# Fitting a nanobody to a methionine-rich surface

How do you grip a surface made largely of methionine and phenylalanine? Such side chains offer plenty of greasy area to bury, but few hydrogen bonds to fix a partner in place, and methionine readily changes shape. That is the problem posed by our site, on a DUF3887 domain-containing protein from Chryseobacterium.

The target: MKKFLLFFSLFFSAVVFAQSPEQKQILKETQSFMTFLEQKNYDKILEMSHPALTEKFEKQMMIDGFKMIFEGNDQFSMKLNPIADSAYKVSDVYKDGTSQYAFVSFPMNMEMTFKNQKFDADTKKMMVNMMEVQGMKAKFVNDSTLNISKLALTVALKDQSTNNQWKYINHDENNPFYTTIVPVEIIKSAKSYYSDLLLKQKENAN

The starting nanobody: QVQLQESGGGLVQAGGSLRLSCAASGSLFFIFWMGWYRQAPGKQREFVAISMNNANFYAGSVKGRFTISRDNAKNTVYLQMNSLEPEDTAVYYCNVGELLRSYWGQGTQVTVSA

Predicted complex (target, then binder):
């Protein structure tokens, strides 16, 4: 068994492509989001984010939104589970005129705990179905806590609108905090890249 | 399925007022925000007003003239637009946000004549 496995492994060569310094920077900066979130440092999260978020929307509005999504409110609590650094994947760096952009994917897993509420079996089934129709995986881990997961995609953008620095914004085609800021051609590219990632996930799972 | 029904658009003279409404129906999980955006021909869709976490926020260009309000029992958001100007001419879209997703209405035309 061991001799056969060692002999078999000698016939496989892996082609390893080195990541560029820009890809390494983009990965490192995207991974720092979890550090800032653990510290509840929403000012740092905004600083790494596309500056139009606070130019087109009030800063306090964005902070309140982040708190609601990542901590919850008086009706529910939210927890983003840790993401292993090795689970982040970066695309090639693309150019479109004077803009440079790339995509970072990572598995996002959140738990939503409803305060002072317990759901019966029929209600839990309805809530899971609503999330799954939206392209997310969901299950209740008890009568009050919903686990939600999806493959997330972040757009890294560097151009005049970002003061020629890499800035980040989550790809969500229906989210106005994204679709009113990012150029339509980059959104189209992100959509195509995301679709290819989902296809590759299905192929690898089979 | 979530459905958004906007109403209240139309033609008005400069200095006039309109009130938009948007009713959300269907299988909504939790509403995190309700808001209004607008798009003039050849321009990018832009933020107008949002109601989120019991607070209201406005774009600078409409602050003091427009007022957003909600009726949570009816899942309905309103936009009272006063002192309208020709630059306010646009299709106005309702947006309703859930946890990881938002929904858009089909839009209602507002036209402000000089």
């Amino acid at each position: 068994m061991k001799k056969f496995l060692l002999f078999f492994s000698l016939f496989f060569s892996a082609v390893v492509f080195a990541q560029s310094p820009e890809q390494k920077q983009i990965l490192k900066e995207t991974q720092s989001f979890m550090t800032f979130l653990e510290q509840k440092n929403y000012d740092k999260i905004l600083e790494m984010s596309h500056p139009a978020l606070t130019e087109k929307f009030e800063k306090q509005m964005m902070i309140d939104g982040f708190k609601m999504i990542f901590e919850g409110n008086d009706q529910f609590s939210m927890k983003l589970n840790p993401i292993a650094d090795s689970a982040y994947k970066v695309s090639d760096v693309y150019k479109d005129g004077t803009s440079q952009y790339a995509f970072v994917s990572f598995p996002m897993n959140m738990e939503m705990t409803f305060k002072n509420q317990k759901f019966d079996a029929d209600t839990k089934k309805m809530m899971v179905n609503m999330m799954e129709v939206q392209g997310m995986k969901a299950k209740f881990v008890n009568d009050s806590t919903l686990n939600i997961s999806k493959l997330a995609l972040t757009v890294a953008l560097k151009d005049q609108s970002t003061n020629n620095q890499w800035k980040y914004i989550n790809h969500d085609e229906n989210n106005p905090f994204y679709t009113t800021i990012v150029p339509v051609e980059i959104i189209k590219s992100a959509k195509s890249y995301y679709s290819d990632l989902l296809l590759k996930q299905k192929e690898n799972a089979n | 399925q979530v459905q958004l029904q906007e109403s209240g658009g139309g033609l008005v003279q400069a200095g006039g007022s309109l009130r938009l409404s948007c009713a959300a129906s269907g299988s909504l999980f939790f509403i995190f925000w309700m808001g209004w955006y607008r798009q003039a021909p050849g321009k990018q869709r832009e933020f107008v007003a949002i109601s989120m976490n019991n607070a209201n926020f406005y774009a600078g260009s409409v602050k003091g003239r427009f007022t957003i309000s909600r009726d949570n029992a009816k899942n309905t958001v309103y936009l009272q637009m006063n002192s309208l100007e020709p630059e306010d001419t646009a299709v106005y879209y309702c947006n309703v946000g859930e946890l990881l997703r938002s929904y858009w209405g089909q839009g209602t035309q507002v036209t402000v004549s000089a």

Residues are numbered sequentially along each chain, not by an antibody scheme. Every structure and binding effect you will hear about is computed rather than measured.

At the outset, the binder's CDR1 lies against target M112, F114 and their neighbors, CDR2 covers the helix around M61, and CDR3 reaches Q134 and N174. Each step mutates the baseline, meaning the best design so far.

## The aromatic residues and the CDR3 edge

F29Y+F30I leaves the binder's predicted hold on the target about as it was. Binder F29 nestles among target M112, F114, M127, M130 and L146, whereas tyrosine keeps only M127 and M130. Meanwhile, I30 retains target M112 and F114 and adds F76. A loss and a gain may be cancelling, and we keep the starting design.

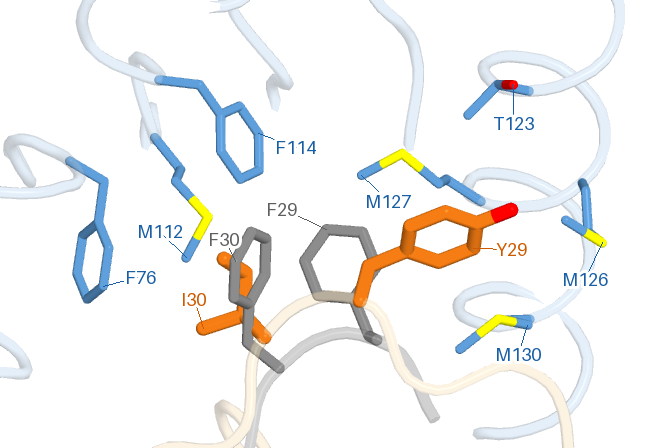
F29Y+F30I beside target F76, M112, F114, M127 and M130, with old side chains gray, new ones orange and target residues blue. Here and below, any dashes link polar atoms that lie close in one sampled model; a bond that most other predictions lack is treated as absent in the text.

The binder bearing F29W+I50F+L99N is predicted to stick far worse than the baseline. The original residues meet the target's M112 cluster, M61 and M78, respectively. The variant cannot be placed reliably, so crowding by larger rings and the cost of burying asparagine remain guesses.

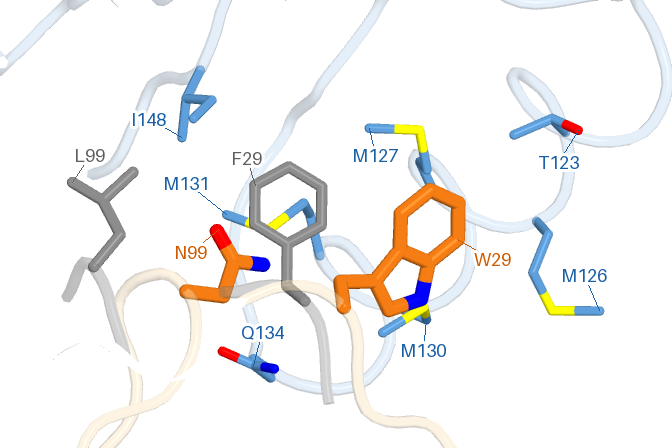
F29W and L99N laid onto the earlier pose, near target M127, M130, M131 and Q134.

S102D+Y103F versus the baseline: weaker, by prediction. Binder S102 hydrogen-bonds to the backbone of target N174, and Y103 to Q134. Both mutations remove a hydroxyl, which could matter, but the new arrangement is too uncertain to blame either.

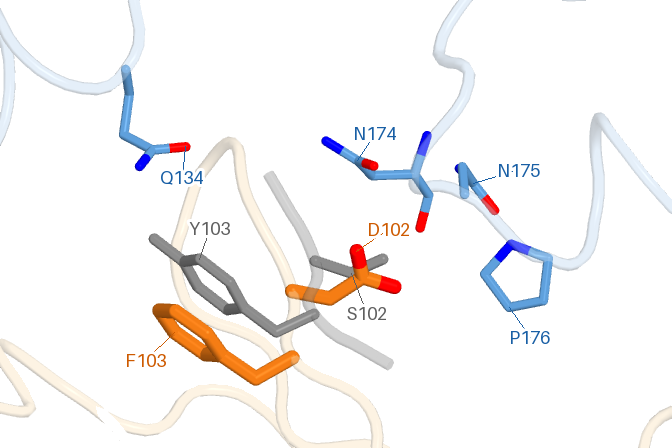
S102D+Y103F near target Q134 and N174.

Scoring F32P+F57L+S102I suggests much poorer binding. We give up binder F32's ring against target M68 and F76, binder F57's ring against E58, Q60 and M61, and the S102 hydroxyl. Proline may also distort CDR1, though no dependable pose emerges to tell us.

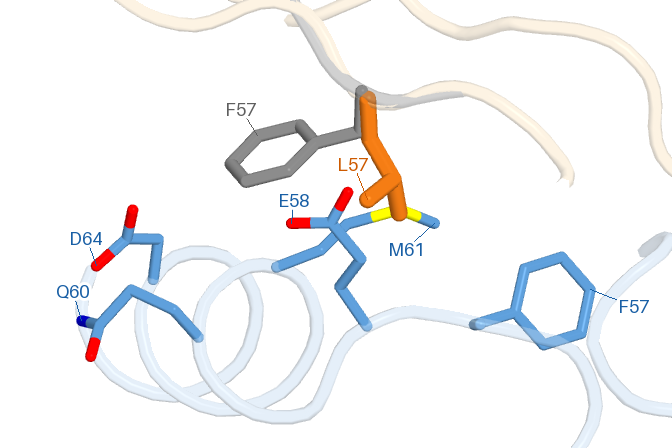
F57L laid onto the earlier pose, near target E58, Q60, M61 and D64.

## CDR1 and the cluster around target F114

Here's the takeaway for S27P+F30I: predicted binding improves greatly. I30 again adds target F76 to M112 and F114, and binder F32 reaches I69. P27 only grazes target M130, which serine contacted, so any benefit may come from stiffening the loop. F30I made no net difference alongside F29Y, so either proline helps here or tyrosine masked a gain there. This pair enters the baseline.

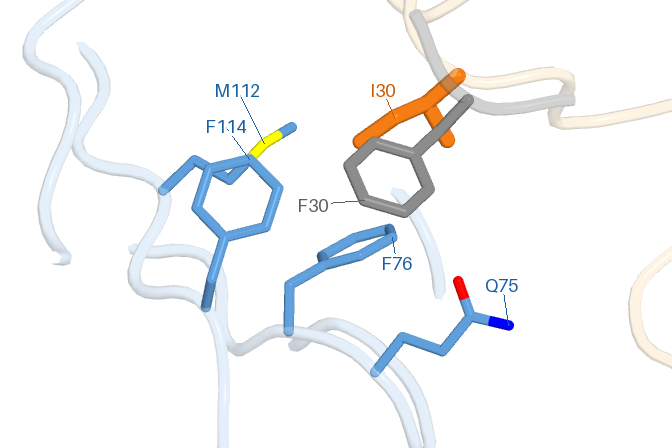
F30I among target Q75, F76, M112 and F114.

If you make I30D+R101I in this binder, predicted binding goes down sharply. Aspartate withdraws from target M112 and F114, just brushing N73, Q75 and F76. I101 adds target M131 and M136 to arginine's contact with Q134. The likelier culprit is the charge at binder position 30, which is costly to bury among nonpolar groups.

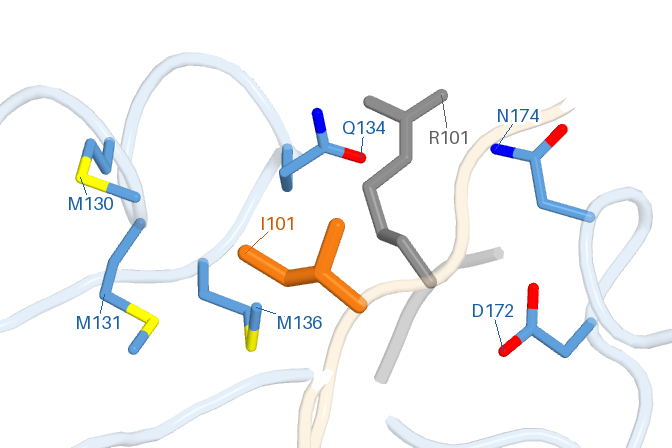
R101I near target M131, Q134 and M136.

F29R+I30Q leaves the modelled hold far looser than the baseline's. Both original side chains sit against target M112 and F114, and both replacements prefer water. That mismatch is a plausible cause, although we have no trustworthy geometry for the variant.

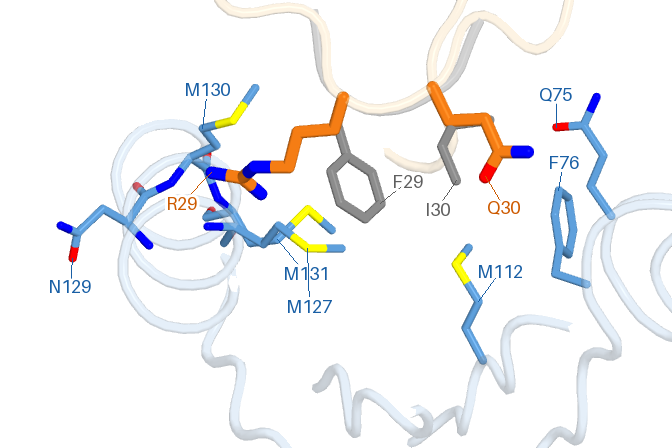
F29R+I30Q laid onto the earlier pose, near target F76, M112, M127 and M130.

The binder bearing F29I+R101P is expected to stick worse than the baseline. Isoleucine keeps target F114 and M127 and picks up M130, but loses M112, M131 and L146. P101 still touches target Q134. Perhaps position 29 needs the ring's reach, or perhaps proline strains CDR3.

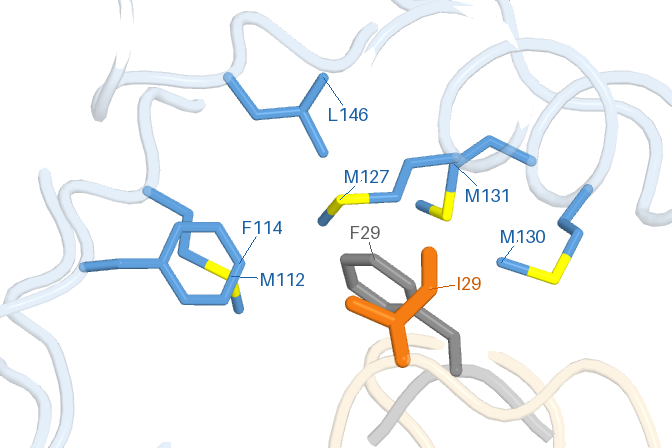
F29I among target M112, F114, M127, M130, M131 and L146.

## CDR2 and the helix carrying target D64

F57K+E98L versus the baseline: much weaker in the prediction. Binder F57 spans target E58, Q60 and M61, while lysine retains only M61. L98 loses glutamate's faint touch on target Q134. The binder shifts, and its K63 salt bridge to target E58 breaks. Nearby acids evidently don't guarantee that a lysine finds a partner.

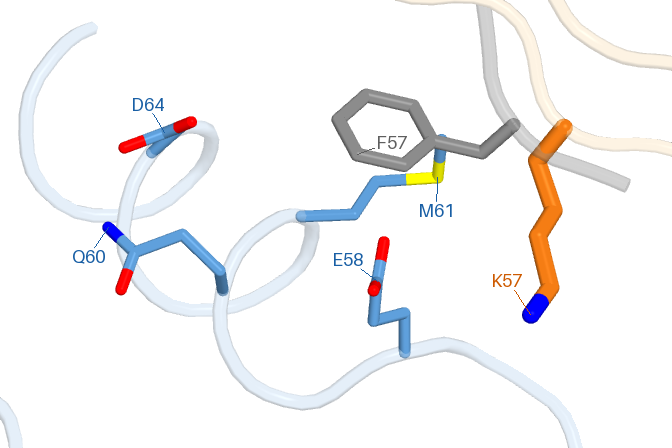
F57K near target E58, Q60, M61 and D64.

Scoring F57Y+R101G+S102D suggests better binding, and all three go into the baseline. Y57 keeps a ring against target E58 and M61 and adds a hydrogen bond to D64. G101 lets go of target Q134, while D102 trades the N174 bond for a spot near D172, a like charge. Elsewhere, binder F29 moves from target M112 and F114 to F119 and T123, with a backbone hydrogen bond to Q117. The tyrosine is an appealing explanation, but this step doesn't isolate it.

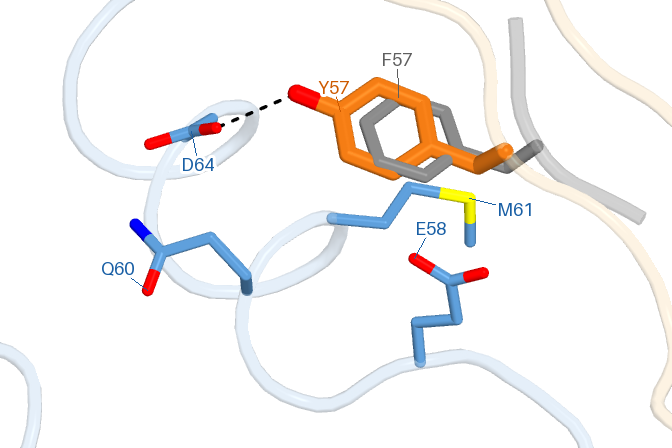
F57Y near target E58, Q60, M61 and D64.

Here's the takeaway for P27V+Y57N+Y58E: computed binding deteriorates badly. N57 bonds to the backbone of target K56 instead of to D64. Binder position 58 loses its backbone hydrogen bond to target E58, and its new negative charge may be unwelcome beside that acid. V27 loses proline's light touch on target M126. The whole binder shifts, taking F29 off target Q117, F119 and T123.

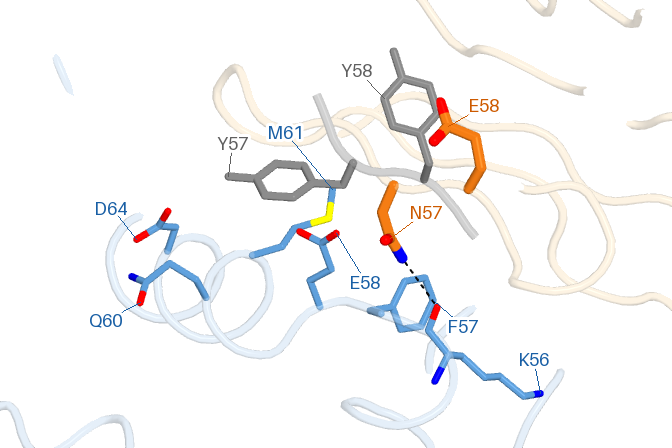
Y57N+Y58E near target K56, E58, M61 and D64.

## Where CDR3 meets CDR1

If you make L99V+G101V, predicted binding goes down. By now binder L99 touches target M112, F114 and M131, and valine keeps only M112. V101 gains target Q134, but binder F29 leaves Q117, F119 and T123. Either shortening residue 99 or losing glycine's flexibility could be responsible.

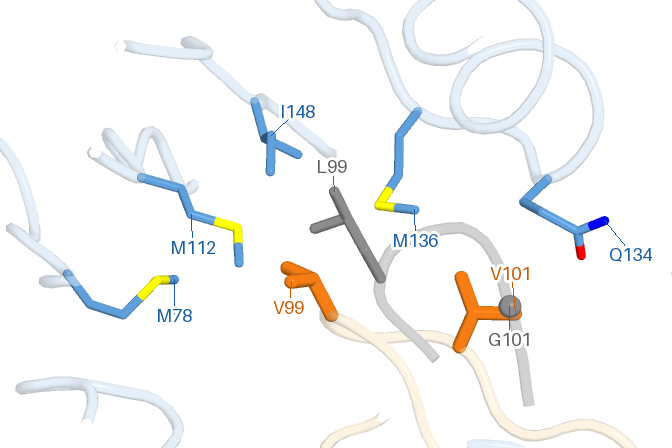
L99V+G101V, with the old binder laid onto the new pose, near target M78, M112, Q134 and M136.

F32L+L99V leaves the predicted hold tighter than the baseline's, and we carry both forward. L32 keeps target M68 and F76 but releases M112. V99 now reaches target F76, M112 and F114, giving up M131. Notice that the same valine fares differently with a different partner. Trimming residue 32 may let it settle into the cluster, or it may simply need glycine at 101.

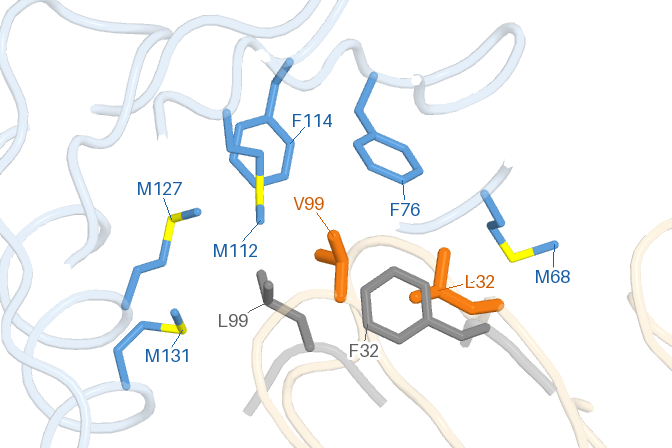
F32L+L99V among target M68, F76, M112, F114 and M131.

The binder bearing P27S+N54S is modelled to stick worse than the baseline. P27 now rests against target M126 and M130, and serine holds neither. Binder position 54 makes no lasting contact before or after. That points toward the proline, for its packing or its rigidity, though an indirect effect of N54S remains possible.

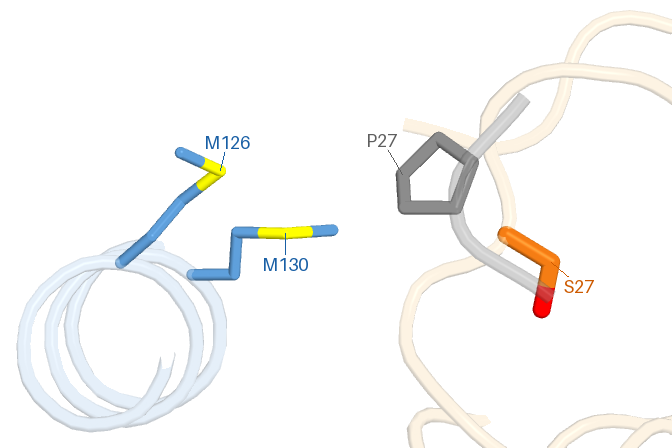
P27S beside target M126 and M130.

V99L+D102S versus the baseline: far weaker, as predicted binding goes. Leucine keeps target M112 but loses F76 and F114. S102 regains the bond to target N174, while the backbone bond from D102 to Q134 disappears. The binder shifts, pulling CDR1 off target F119, T123 and M126. Both residues are the originals, so their fit seems to depend on the changes around them.

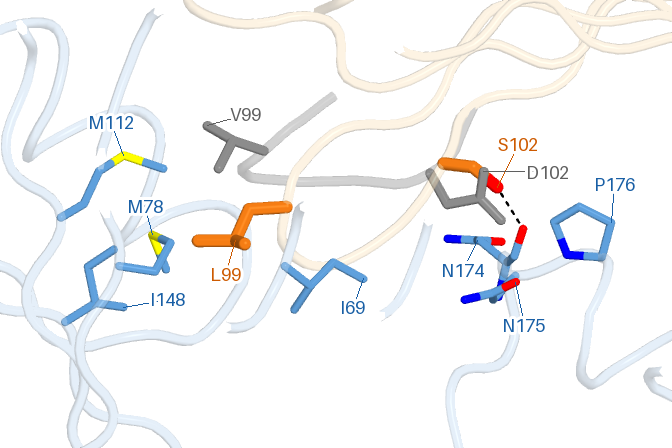
V99L+D102S, with the old binder laid onto the new pose, near target M78, M112 and N174.

## The whole interface

The best design carries S27P+F30I+F32L+F57Y+L99V+R101G+S102D. It is predicted to bind far better than the start, with a confidently modelled interface.

Its sequence: QVQLQESGGGLVQAGGSLRLSCAASGPLFIILWMGWYRQAPGKQREFVAISMNNANYYAGSVKGRFTISRDNAKNTVYLQMNSLEPEDTAVYYCNVGEVLGDYWGQGTQVTVSA

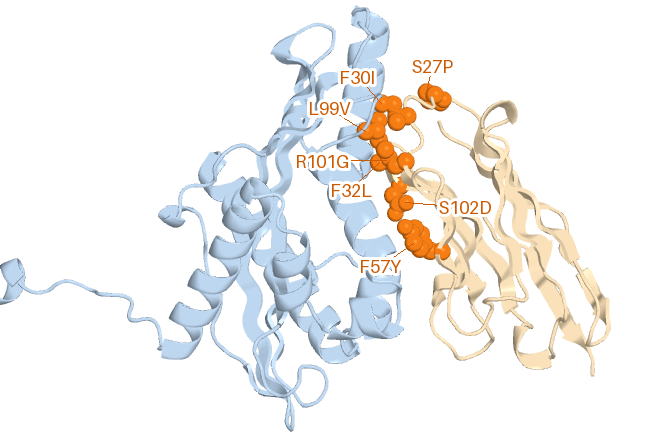
The final complex, with the target pale blue, the binder pale orange and side chains that differ from the start as orange spheres.

So what does this target want? The predictions favor a closely fitted nonpolar center. Binder I30, L32 and V99, all branched aliphatic residues, gather around target F76, together covering M68, M112 and F114 as well. Binder F29 lays its ring against target F119, T123, M126, M127 and M130, with P27 alongside. Framework residues Y37, F47 and W104, never varied here, cover the target's P176 and F177 region.

At the rim, the predictions favor tyrosine at binder position 57, with its ring on target M61 and its hydroxyl toward D64, near the salt bridge from binder K63 to target E58. In CDR3 they favor G101 with D102, whose backbone bonds to target Q134, although its charge has no demonstrated benefit.

They argue against charged or strongly polar residues at binder positions 29 and 30, and against giving up the ring at 57 or the proline at 27. Since every step combines mutations, treat these as preferences for side chains that fit together.